# Mutating a nanobody against an Apple domain-containing protein

The target is an Apple domain-containing protein from Rotaria sp. Silwood2.

Target sequence: MIMSSMIDVEFRCPNASCYPLAKISVSRLLYCQTACLAQERCRTINFHQSNNLCELFAEVPDNNDTILANTGTVLMTIIDGTRVPFD

Starting nanobody, numbered sequentially along the chain: QVQLVESVGGLVQPGDSLRLSCAASGPTFSKYAFAWFRQVPGKEREFVSHILGKIFPMYADSVEGRFTISRDSAKRTVYLQMNTLAPEDTAAYYCAAIRKYSGFPFDEDDYASWGQGTLVTVSS

Backbone model:
């Protein structure tokens, strides 16, 4: 149940077919993480601390072109195996 | 298909507390995350809280710090503890179930099952 984090950067979509699965306003980074964990399609979040905006993506950063400097933003990605089966 | 039944709500005074419960019946309680939504008549239903497993609660801004969601696998029950109630919390409260990892907590269209709703009234 762990996401890796990078601070003061944001995920940038690499092409026009990439766009957020959702954008929501949440008061805590933890809620942005939880929203992503709850949806198996979600792999990456941007959390913008200045306005509590949570952006959720299906794509992961795969090179430096997909990571941009952005002060006050936290980028997190789902670590493989974080979503455990139930029963 | 999980079936959900909320406890009886109530009429309370501002500042009071109330605990709602939601009994889940049907197979595989552990395969679901659970949420509470609420609806003021004539308005759209709004997200209140969600819990994924034991340790990932999530709350709408309007209830954070006042409401607590929990789940008890042994009793197959979900709870919403509502503290410091105010007139604006007056609504029909619905519990809802979503298969874990199948959708976003705040998106009511992703939920598989809904309770019948229970009215909570906070007098002025």
């Amino acid at each position: 149940m762990i996401m890796s984090s990078m601070i003061d950067v944001e995920f940038r979509c690499p092409n026009a077919s990439c766009y957020p699965l959702a954008k929501i306003s949440v008061s805590r980074l933890l809620y942005c993480q939880t929203a992503c964990l709850a949806q198996e399609r979600c792999r990456t979040i941007n959390f913008h601390q200045s306005n509590n905006l949570c952006e959720l993506f299906a794509e992961v950063p795969d090179n430096n072109d997909t990571i941009l400097a952005n002060t006050g933003t936290v980028l997190m990605t789902i670590i493989d195996g974080t979503r455990v089966p139930f029963d | 298909q999980v079936q959900l039944v909320e406890s009886v709500g109530g009429l309370v005074q501002p500042g009071d507390s109330l605990r709602l419960s939601c009994a889940a019946s049907g197979p595989t309680f552990s395969k679901y995350a659970f949420a509470w939504f609420r609806q003021v008549p004539g308005k759209e239903r709004e997200f209140v809280s969600h819990i994924l497993g034991k340790i990932f609660p999530m709350y709408a801004d309007s209830v954070e710090g006042r409401f607590t969601i929990s789940r008890d696998s042994a009793k197959r029950t979900v709870y919403l503890q509502m503290n410091t109630l105010a007139p604006e919390d007056t609504a029909a409260y619905y519990c809802a179930a979503i298969r874990k990892y199948s959708g976003f907590p705040f998106d009511e269209d992703d939920y598989a099952s809904w309770g019948q709703g229970t009215l909570v009234t906070v007098s002025s």

All structures and binding outcomes here are a model's predictions, and none comes from an experiment.

## 1. What do I55D, P105I and A112D do to the starting design?

The mutant is predicted to bind far worse, so the starting design remains the baseline, the best so far. Binder positions 55, in CDR2, and 112, in CDR3, make no lasting contact before or after. Pro105, in CDR3, rests against the target's helical Ala35 and Ala38, whereas isoleucine keeps only Ala35. The binder's Phe104 also loses Ala35. Proline's rigid ring may hold the loop against this helix, though the added negative charges could share the blame.

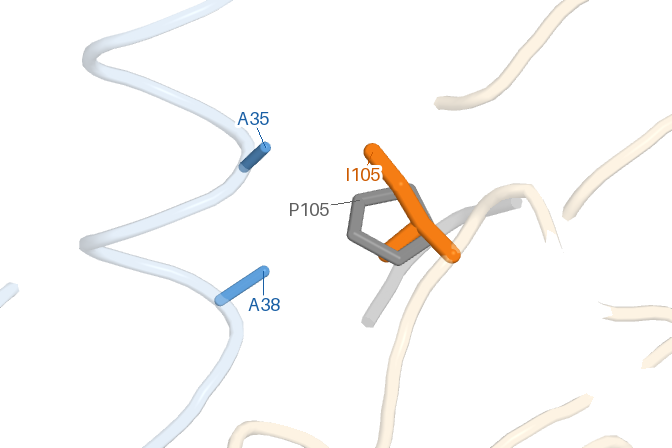
P105I beside the target's Ala35 and Ala38, with the old side chain in gray, the new one in orange and target residues in blue. Dashes in these pictures mark polar contacts in a single prediction; a bond that most other predictions lack is treated as absent in the text.

## 2. How does the binder fare with P57A, G103N and F106G?

The modelled interface deteriorates sharply, and the mutant cannot be placed reliably on the target. In the baseline, Pro57 of CDR2 only grazes the target's Tyr31. In CDR3, Gly103 forms a backbone hydrogen bond with the target's Ala38, and Phe106 lies against its Ile24. Restricting the glycine's backbone or removing the aromatic ring could each be costly, but this mutant cannot separate the causes.

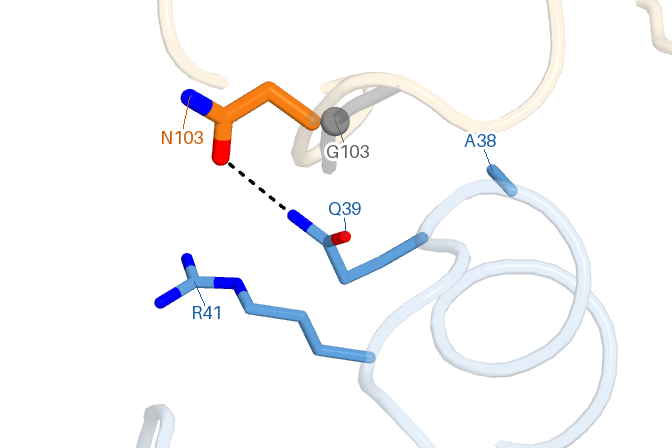
G103N with the target's Ala38, Gln39 and Arg41.

## 3. What happens with F104I alone?

This mutation is predicted to be severely damaging, leaving no dependable binding arrangement. Phe104, in CDR3, fits among the target's strand residues Leu21, Ala22 and Leu56, its helical Ala35 and its loop residue Gln39. Isoleucine is also hydrophobic, but it is shorter and branches near the backbone. The site probably needs the reach and flat face of the ring.

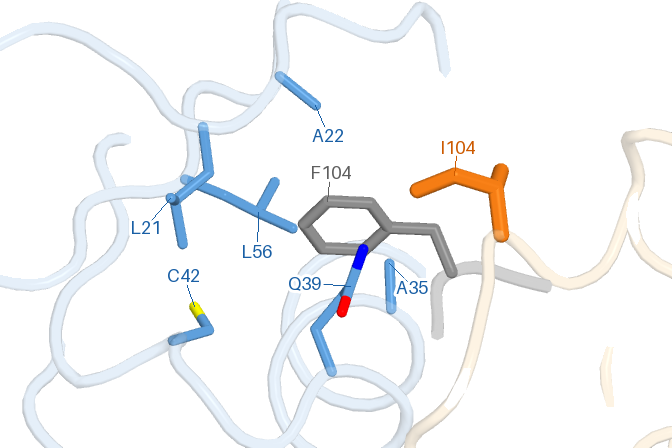
F104I among the target's Leu21, Ala22, Ala35, Gln39, Cys42 and Leu56.

## 4. Where do H50F, K100F and G103P lead?

By the model, the mutant is much less likely to bind, and its position on the target is uncertain. The baseline's His50, in CDR2, just brushes the target's Ala38, while Lys100, in CDR3, leans on the target's Phe86. Proline at binder position 103 lacks an amide hydrogen and restricts the backbone, which could disrupt glycine's bond to Ala38. Either new phenylalanine might also contribute.

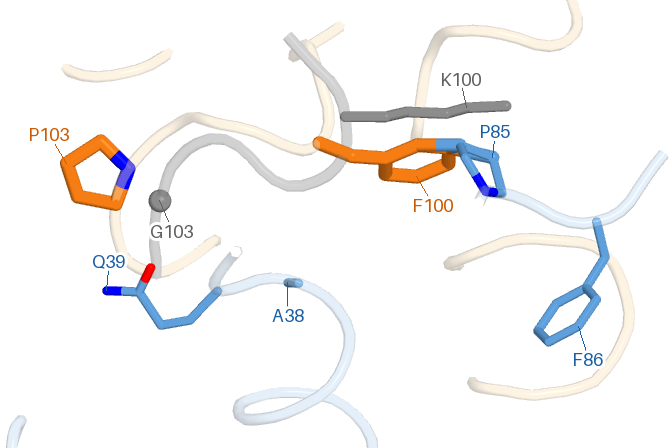
K100F and G103P near the target's Ala38, Gln39, Pro85 and Phe86.

## 5. What is the effect of F106L?

It is predicted to be harmful. Leucine at this CDR3 position still meets the target's Ile24, and the binder even gains contact between its Phe56 and the target's Phe86, plus a hydrogen bond from its Asp61 to the target's Ser27. However, binder Tyr101 loses the target's Leu37, and binder Phe104 loses the target's Ala35. The larger ring may help seat the rest of CDR3.

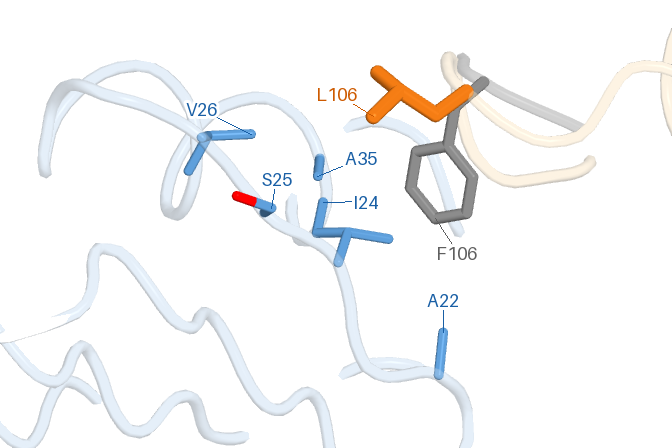
F106L with the target's Ala22, Ile24, Ser25, Val26 and Ala35.

## 6. How does I55R change things?

The mutant is predicted to bind better and becomes the baseline. Ile55, in CDR2, has no persistent partner, and arginine makes only glancing contact with the target's Phe86. Nearby, the binder's Tyr59 gains contact with the target's Tyr31. A charged side chain may suit this peripheral position, or CDR2 may settle differently, but arginine's own contact explains little.

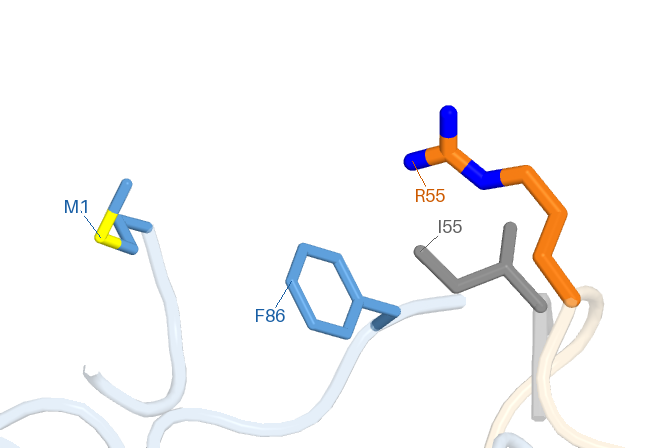
I55R near the target's Met1 and Phe86.

## 7. What comes of R55D, F56M and P105L?

Together they are predicted to be very damaging, and the model finds no convincing placement. In CDR2, the charge at position 55 is reversed, and flexible methionine replaces Phe56, whose ring lies against the target's Ile2, Leu30 and Phe86. In CDR3, leucine replaces the proline that covers the target's Ala35 and Ala38. As in mutant 1, Asp55 arrives together with the loss of Pro105, so their effects remain entangled.

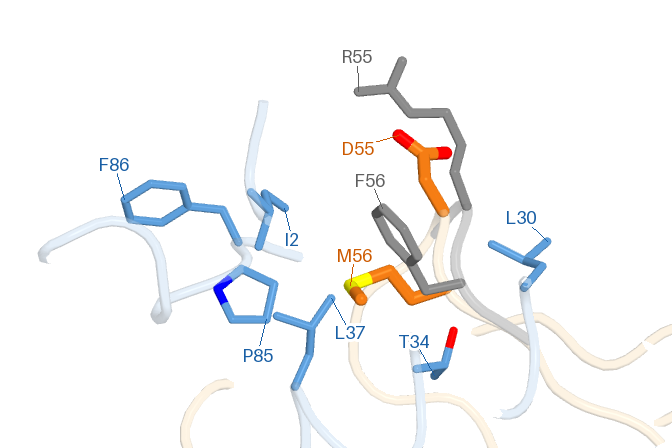
F56M and R55D with the target's Ile2, Leu30, Thr34, Leu37, Pro85 and Phe86.

## 8. What do S102Q, G103T and P105S do in CDR3?

The model makes binding far less likely and gives no trustworthy complex. The baseline's Ser102 and Gly103 hydrogen-bond to the target's Ala38, backbone to backbone, and Pro105 sits against the same helix. Such bonds depend on a precise loop shape. Enlarging the small residues while removing the rigid one plausibly distorts it, though no single mutation can be blamed.

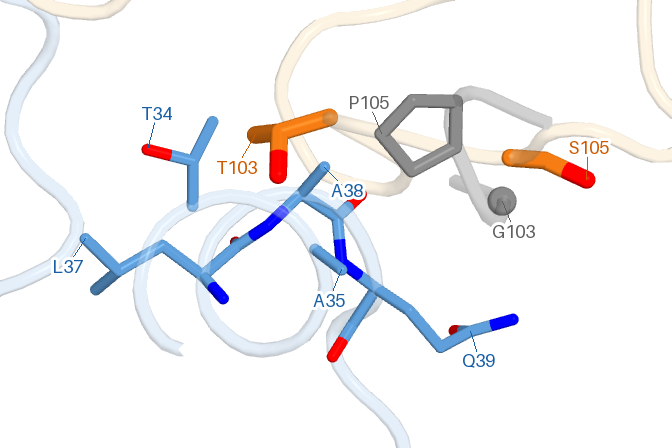
G103T and P105S, with the mutant overlaid on the earlier design's pose, beside the target's Thr34, Ala35, Leu37, Ala38 and Gln39.

## 9. How do G53I, P57A and D110G play out?

The modelled interface improves, and this mutant, which keeps Arg55, becomes the baseline. In CDR2, Gly53 only skims the target's Phe86, while Ile53 has a side chain to rest against the target's Asp87. Pro57 lightly touches the target's Tyr31 and Thr34, whereas Ala57 makes a backbone hydrogen bond to Thr34, possibly using the amide hydrogen that proline lacks. The binder's Met58 also gains Thr34. Position 110, in CDR3, has no stable contact either way.

The credit belongs to the set. Since P57A also appears in mutant 2, the predicted loss there more likely comes from the CDR3 mutations.

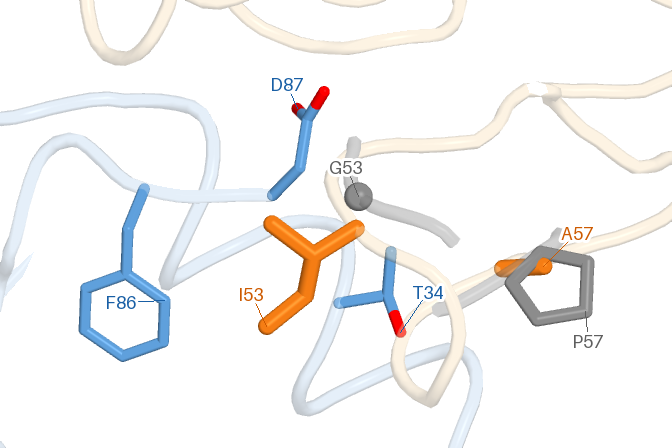
P57A and G53I with the target's Thr34, Phe86 and Asp87.

## 10. What does G103K do on its own?

The mutant is predicted to bind worse. In this baseline, Gly103 of CDR3 only grazes the target's Ala38 and Gln39, and lysine does the same. The binder's Lys31 and Tyr101 gain contact with the target's Phe86 and Ala38, respectively, but binder Ser102 loses its backbone hydrogen bond to Ala38. Glycine probably permits a turn that positions its neighbor.

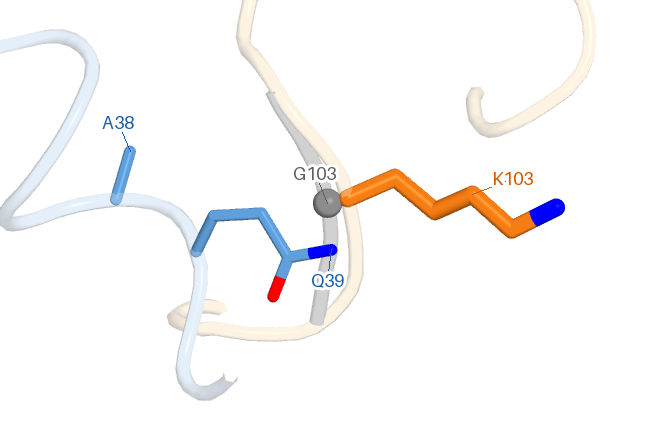
G103K beside the target's Ala38 and Gln39.

## 11. And what about S102N?

This mutation is predicted to be highly harmful. Ser102, in CDR3, bonds through its backbone to the target's Ala38, while asparagine makes only faint contact with Ala38 and the target's Gln39. The binder's Leu52 loses Ala38 too. Both serine and asparagine are polar, so the likelier problem is size or backbone preference: a side chain can disturb a bond it takes no part in.

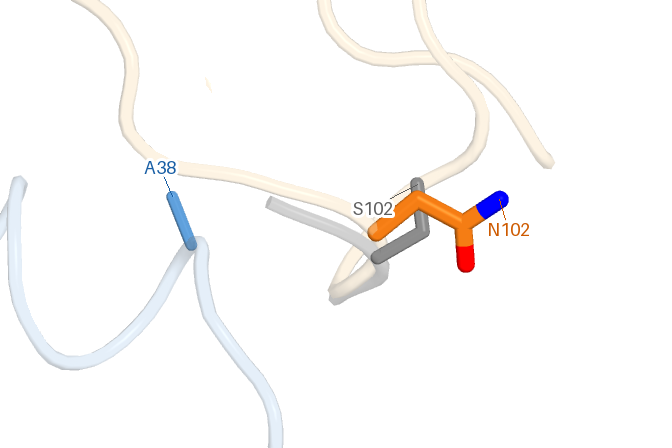
S102N next to the target's Ala38.

## 12. What follows from Y59R, G103L and F106P?

The mutant is predicted to bind much worse, with no well-defined position on the target. Arginine removes the ring of Tyr59, in CDR2, from the target's Tyr31. In CDR3, leucine adds bulk at Gly103, and proline replaces Phe106, which in this baseline contacts the target's Ala22, Ile24 and Leu56. Mutants 5 and 10 make both CDR3 mutations suspect, but the share of Y59R is unknown.

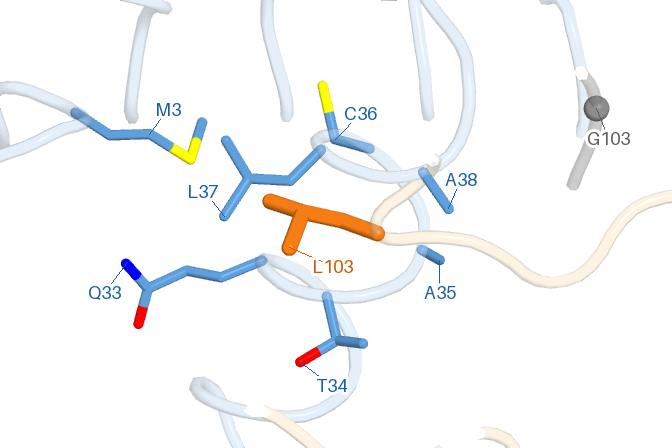
G103L, with the mutant overlaid on the earlier design's pose, near the target's Met3 and Gln33 through Ala38.

## 13. How does the model respond to R55L, F56E and G103S?

The modelled interface deteriorates greatly, and no reliable arrangement emerges. In CDR2, Arg55 only brushes the target's Ile2 and Leu30, but Phe56 now covers both, along with the target's Thr34 and Leu37. Glutamate would bring a charge onto this largely nonpolar patch, a plausible cause. Serine also replaces the sensitive Gly103 of CDR3, so the cause is not isolated.

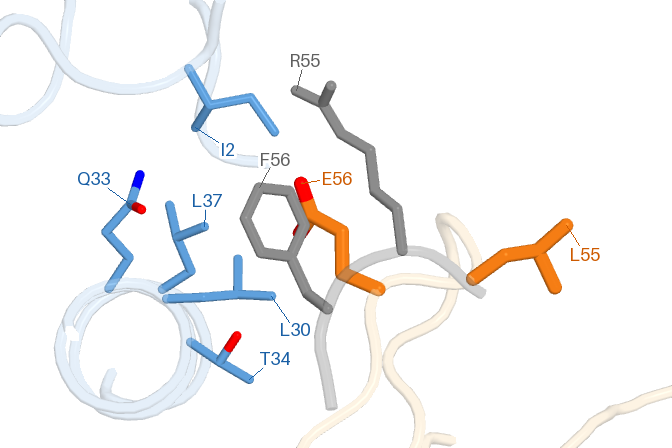
F56E and R55L with the target's Ile2, Leu30, Gln33, Thr34 and Leu37.

## 14. What happens when R55I restores the original residue?

The reversal is predicted to be harmless, with no clear gain, so the baseline keeps Arg55. Arginine at this CDR2 position skims the target's Ile2 and Leu30, and isoleucine skims only Leu30. The predicted benefit in mutant 6 therefore seems to depend on context, perhaps fading once nearby Ile53 and Ala57 are present.

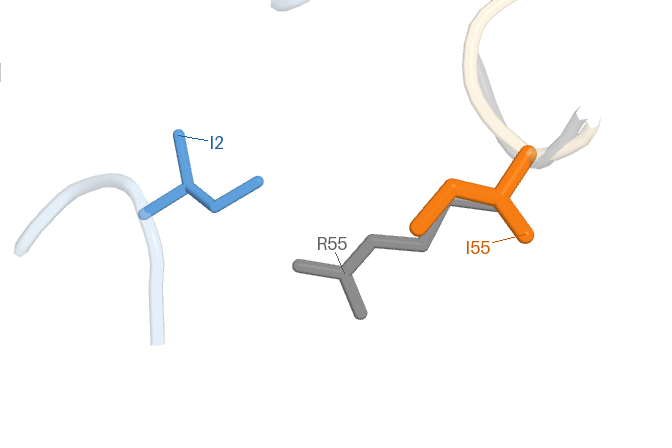
R55I near the target's Ile2.

## 15. What does L52G mean for the interface?

By the model, the mutant is far less likely to bind, and it cannot be positioned with confidence. Leu52, in CDR2, lies against the target's Leu37 and Ala38, at the end of the helix that CDR3 also grips. Glycine removes that hydrophobic side chain and adds flexibility, probably leaving a gap and a looser loop.

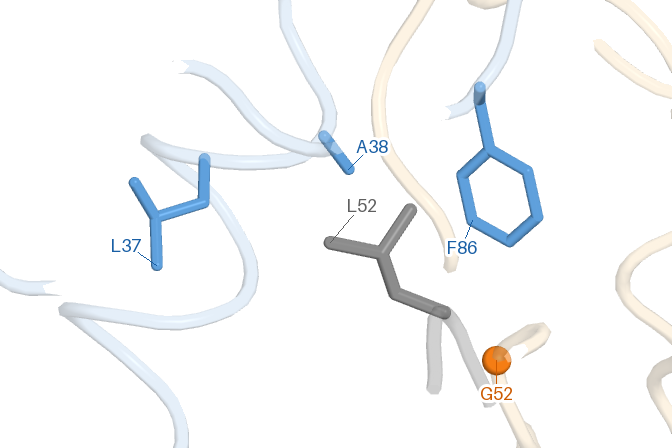
L52G with the target's Leu37, Ala38 and Phe86.

## 16. How does F56Y compare with the baseline?

It is predicted to be tolerated, faring about the same, and is not carried forward. Tyrosine at this CDR2 position keeps phenylalanine's contacts with the target's Leu30, Thr34 and Leu37, but loses the target's Ile2. The shared ring appears to do the work, with the hydroxyl adding no evident advantage.

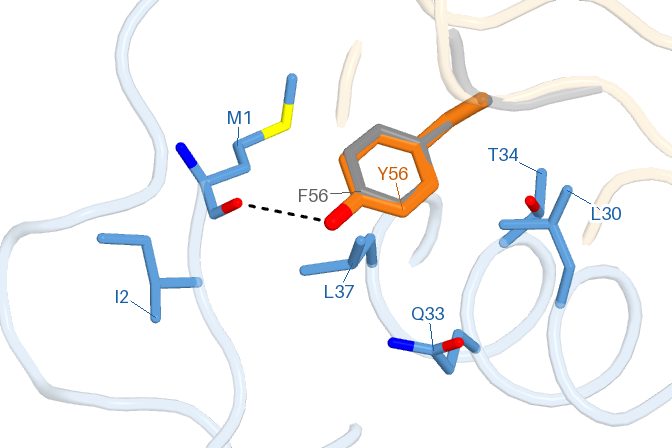
F56Y among the target's Met1, Ile2, Leu30, Gln33, Thr34 and Leu37.

## 17. What is the result of Y59W?

The mutant is predicted to bind worse. Both tyrosine and tryptophan at this CDR2 position lie against the target's Tyr31, so the contacts do not explain the difference. The larger ring system may simply fit less comfortably.

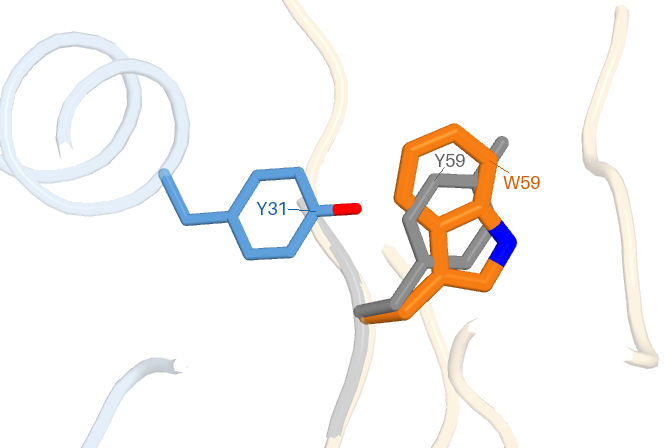
Y59W beside the target's Tyr31.

## What does this target want from a binder?

The best design is mutant 9, which carries G53I, I55R, P57A and D110G. It is predicted to bind far better than the starting design, with a confidently modelled interface.

Its sequence: QVQLVESVGGLVQPGDSLRLSCAASGPTFSKYAFAWFRQVPGKEREFVSHILIKRFAMYADSVEGRFTISRDSAKRTVYLQMNTLAPEDTAAYYCAAIRKYSGFPFDEDGYASWGQGTLVTVSS

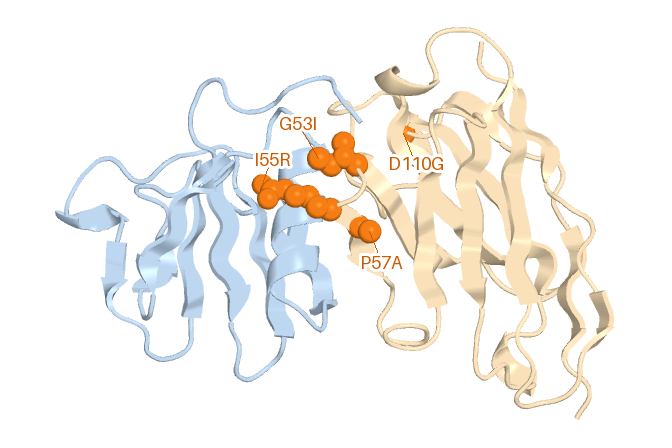
The whole final complex, with the target in pale blue, the binder in pale orange and side chains that differ from the start as orange spheres.

In CDR3, the predictions favor leaving residues 101 to 106 intact. Phe104 and Phe106 lay aromatic rings against the target's hydrophobic strand residues, including Leu21, Ile24 and Leu56, and smaller aliphatic replacements do worse. Tyr101, never mutated here, bonds to the backbone of the target's Ala38, Glu40 and Val84. Small Ser102 also bonds to Ala38, apparently helped by Gly103. Pro105 covers the target's Ala35 and Ala38, although it is never changed alone.

In CDR2, they favor nonpolar cover for the target's helix: Leu52 against Leu37 and Ala38, phenylalanine or tyrosine at 56 against Leu30, Thr34 and Leu37, and Met58 and Tyr59 against Tyr31. Ile53 and Ala57 are favored as part of a set with Gly110, and position 55 accepts arginine or isoleucine in that setting.

Around these, the binder's Arg71 and Lys100 form modelled salt bridges with the target's Asp87, and framework Asp61 and Glu64 hydrogen-bond to the target's Ser25 and Tyr31, respectively. Their individual value is untested.

The predictions argue against adding bulk at binder positions 102 and 103, shrinking the side chains at 52, 104 and 106, and enlarging Tyr59 to tryptophan.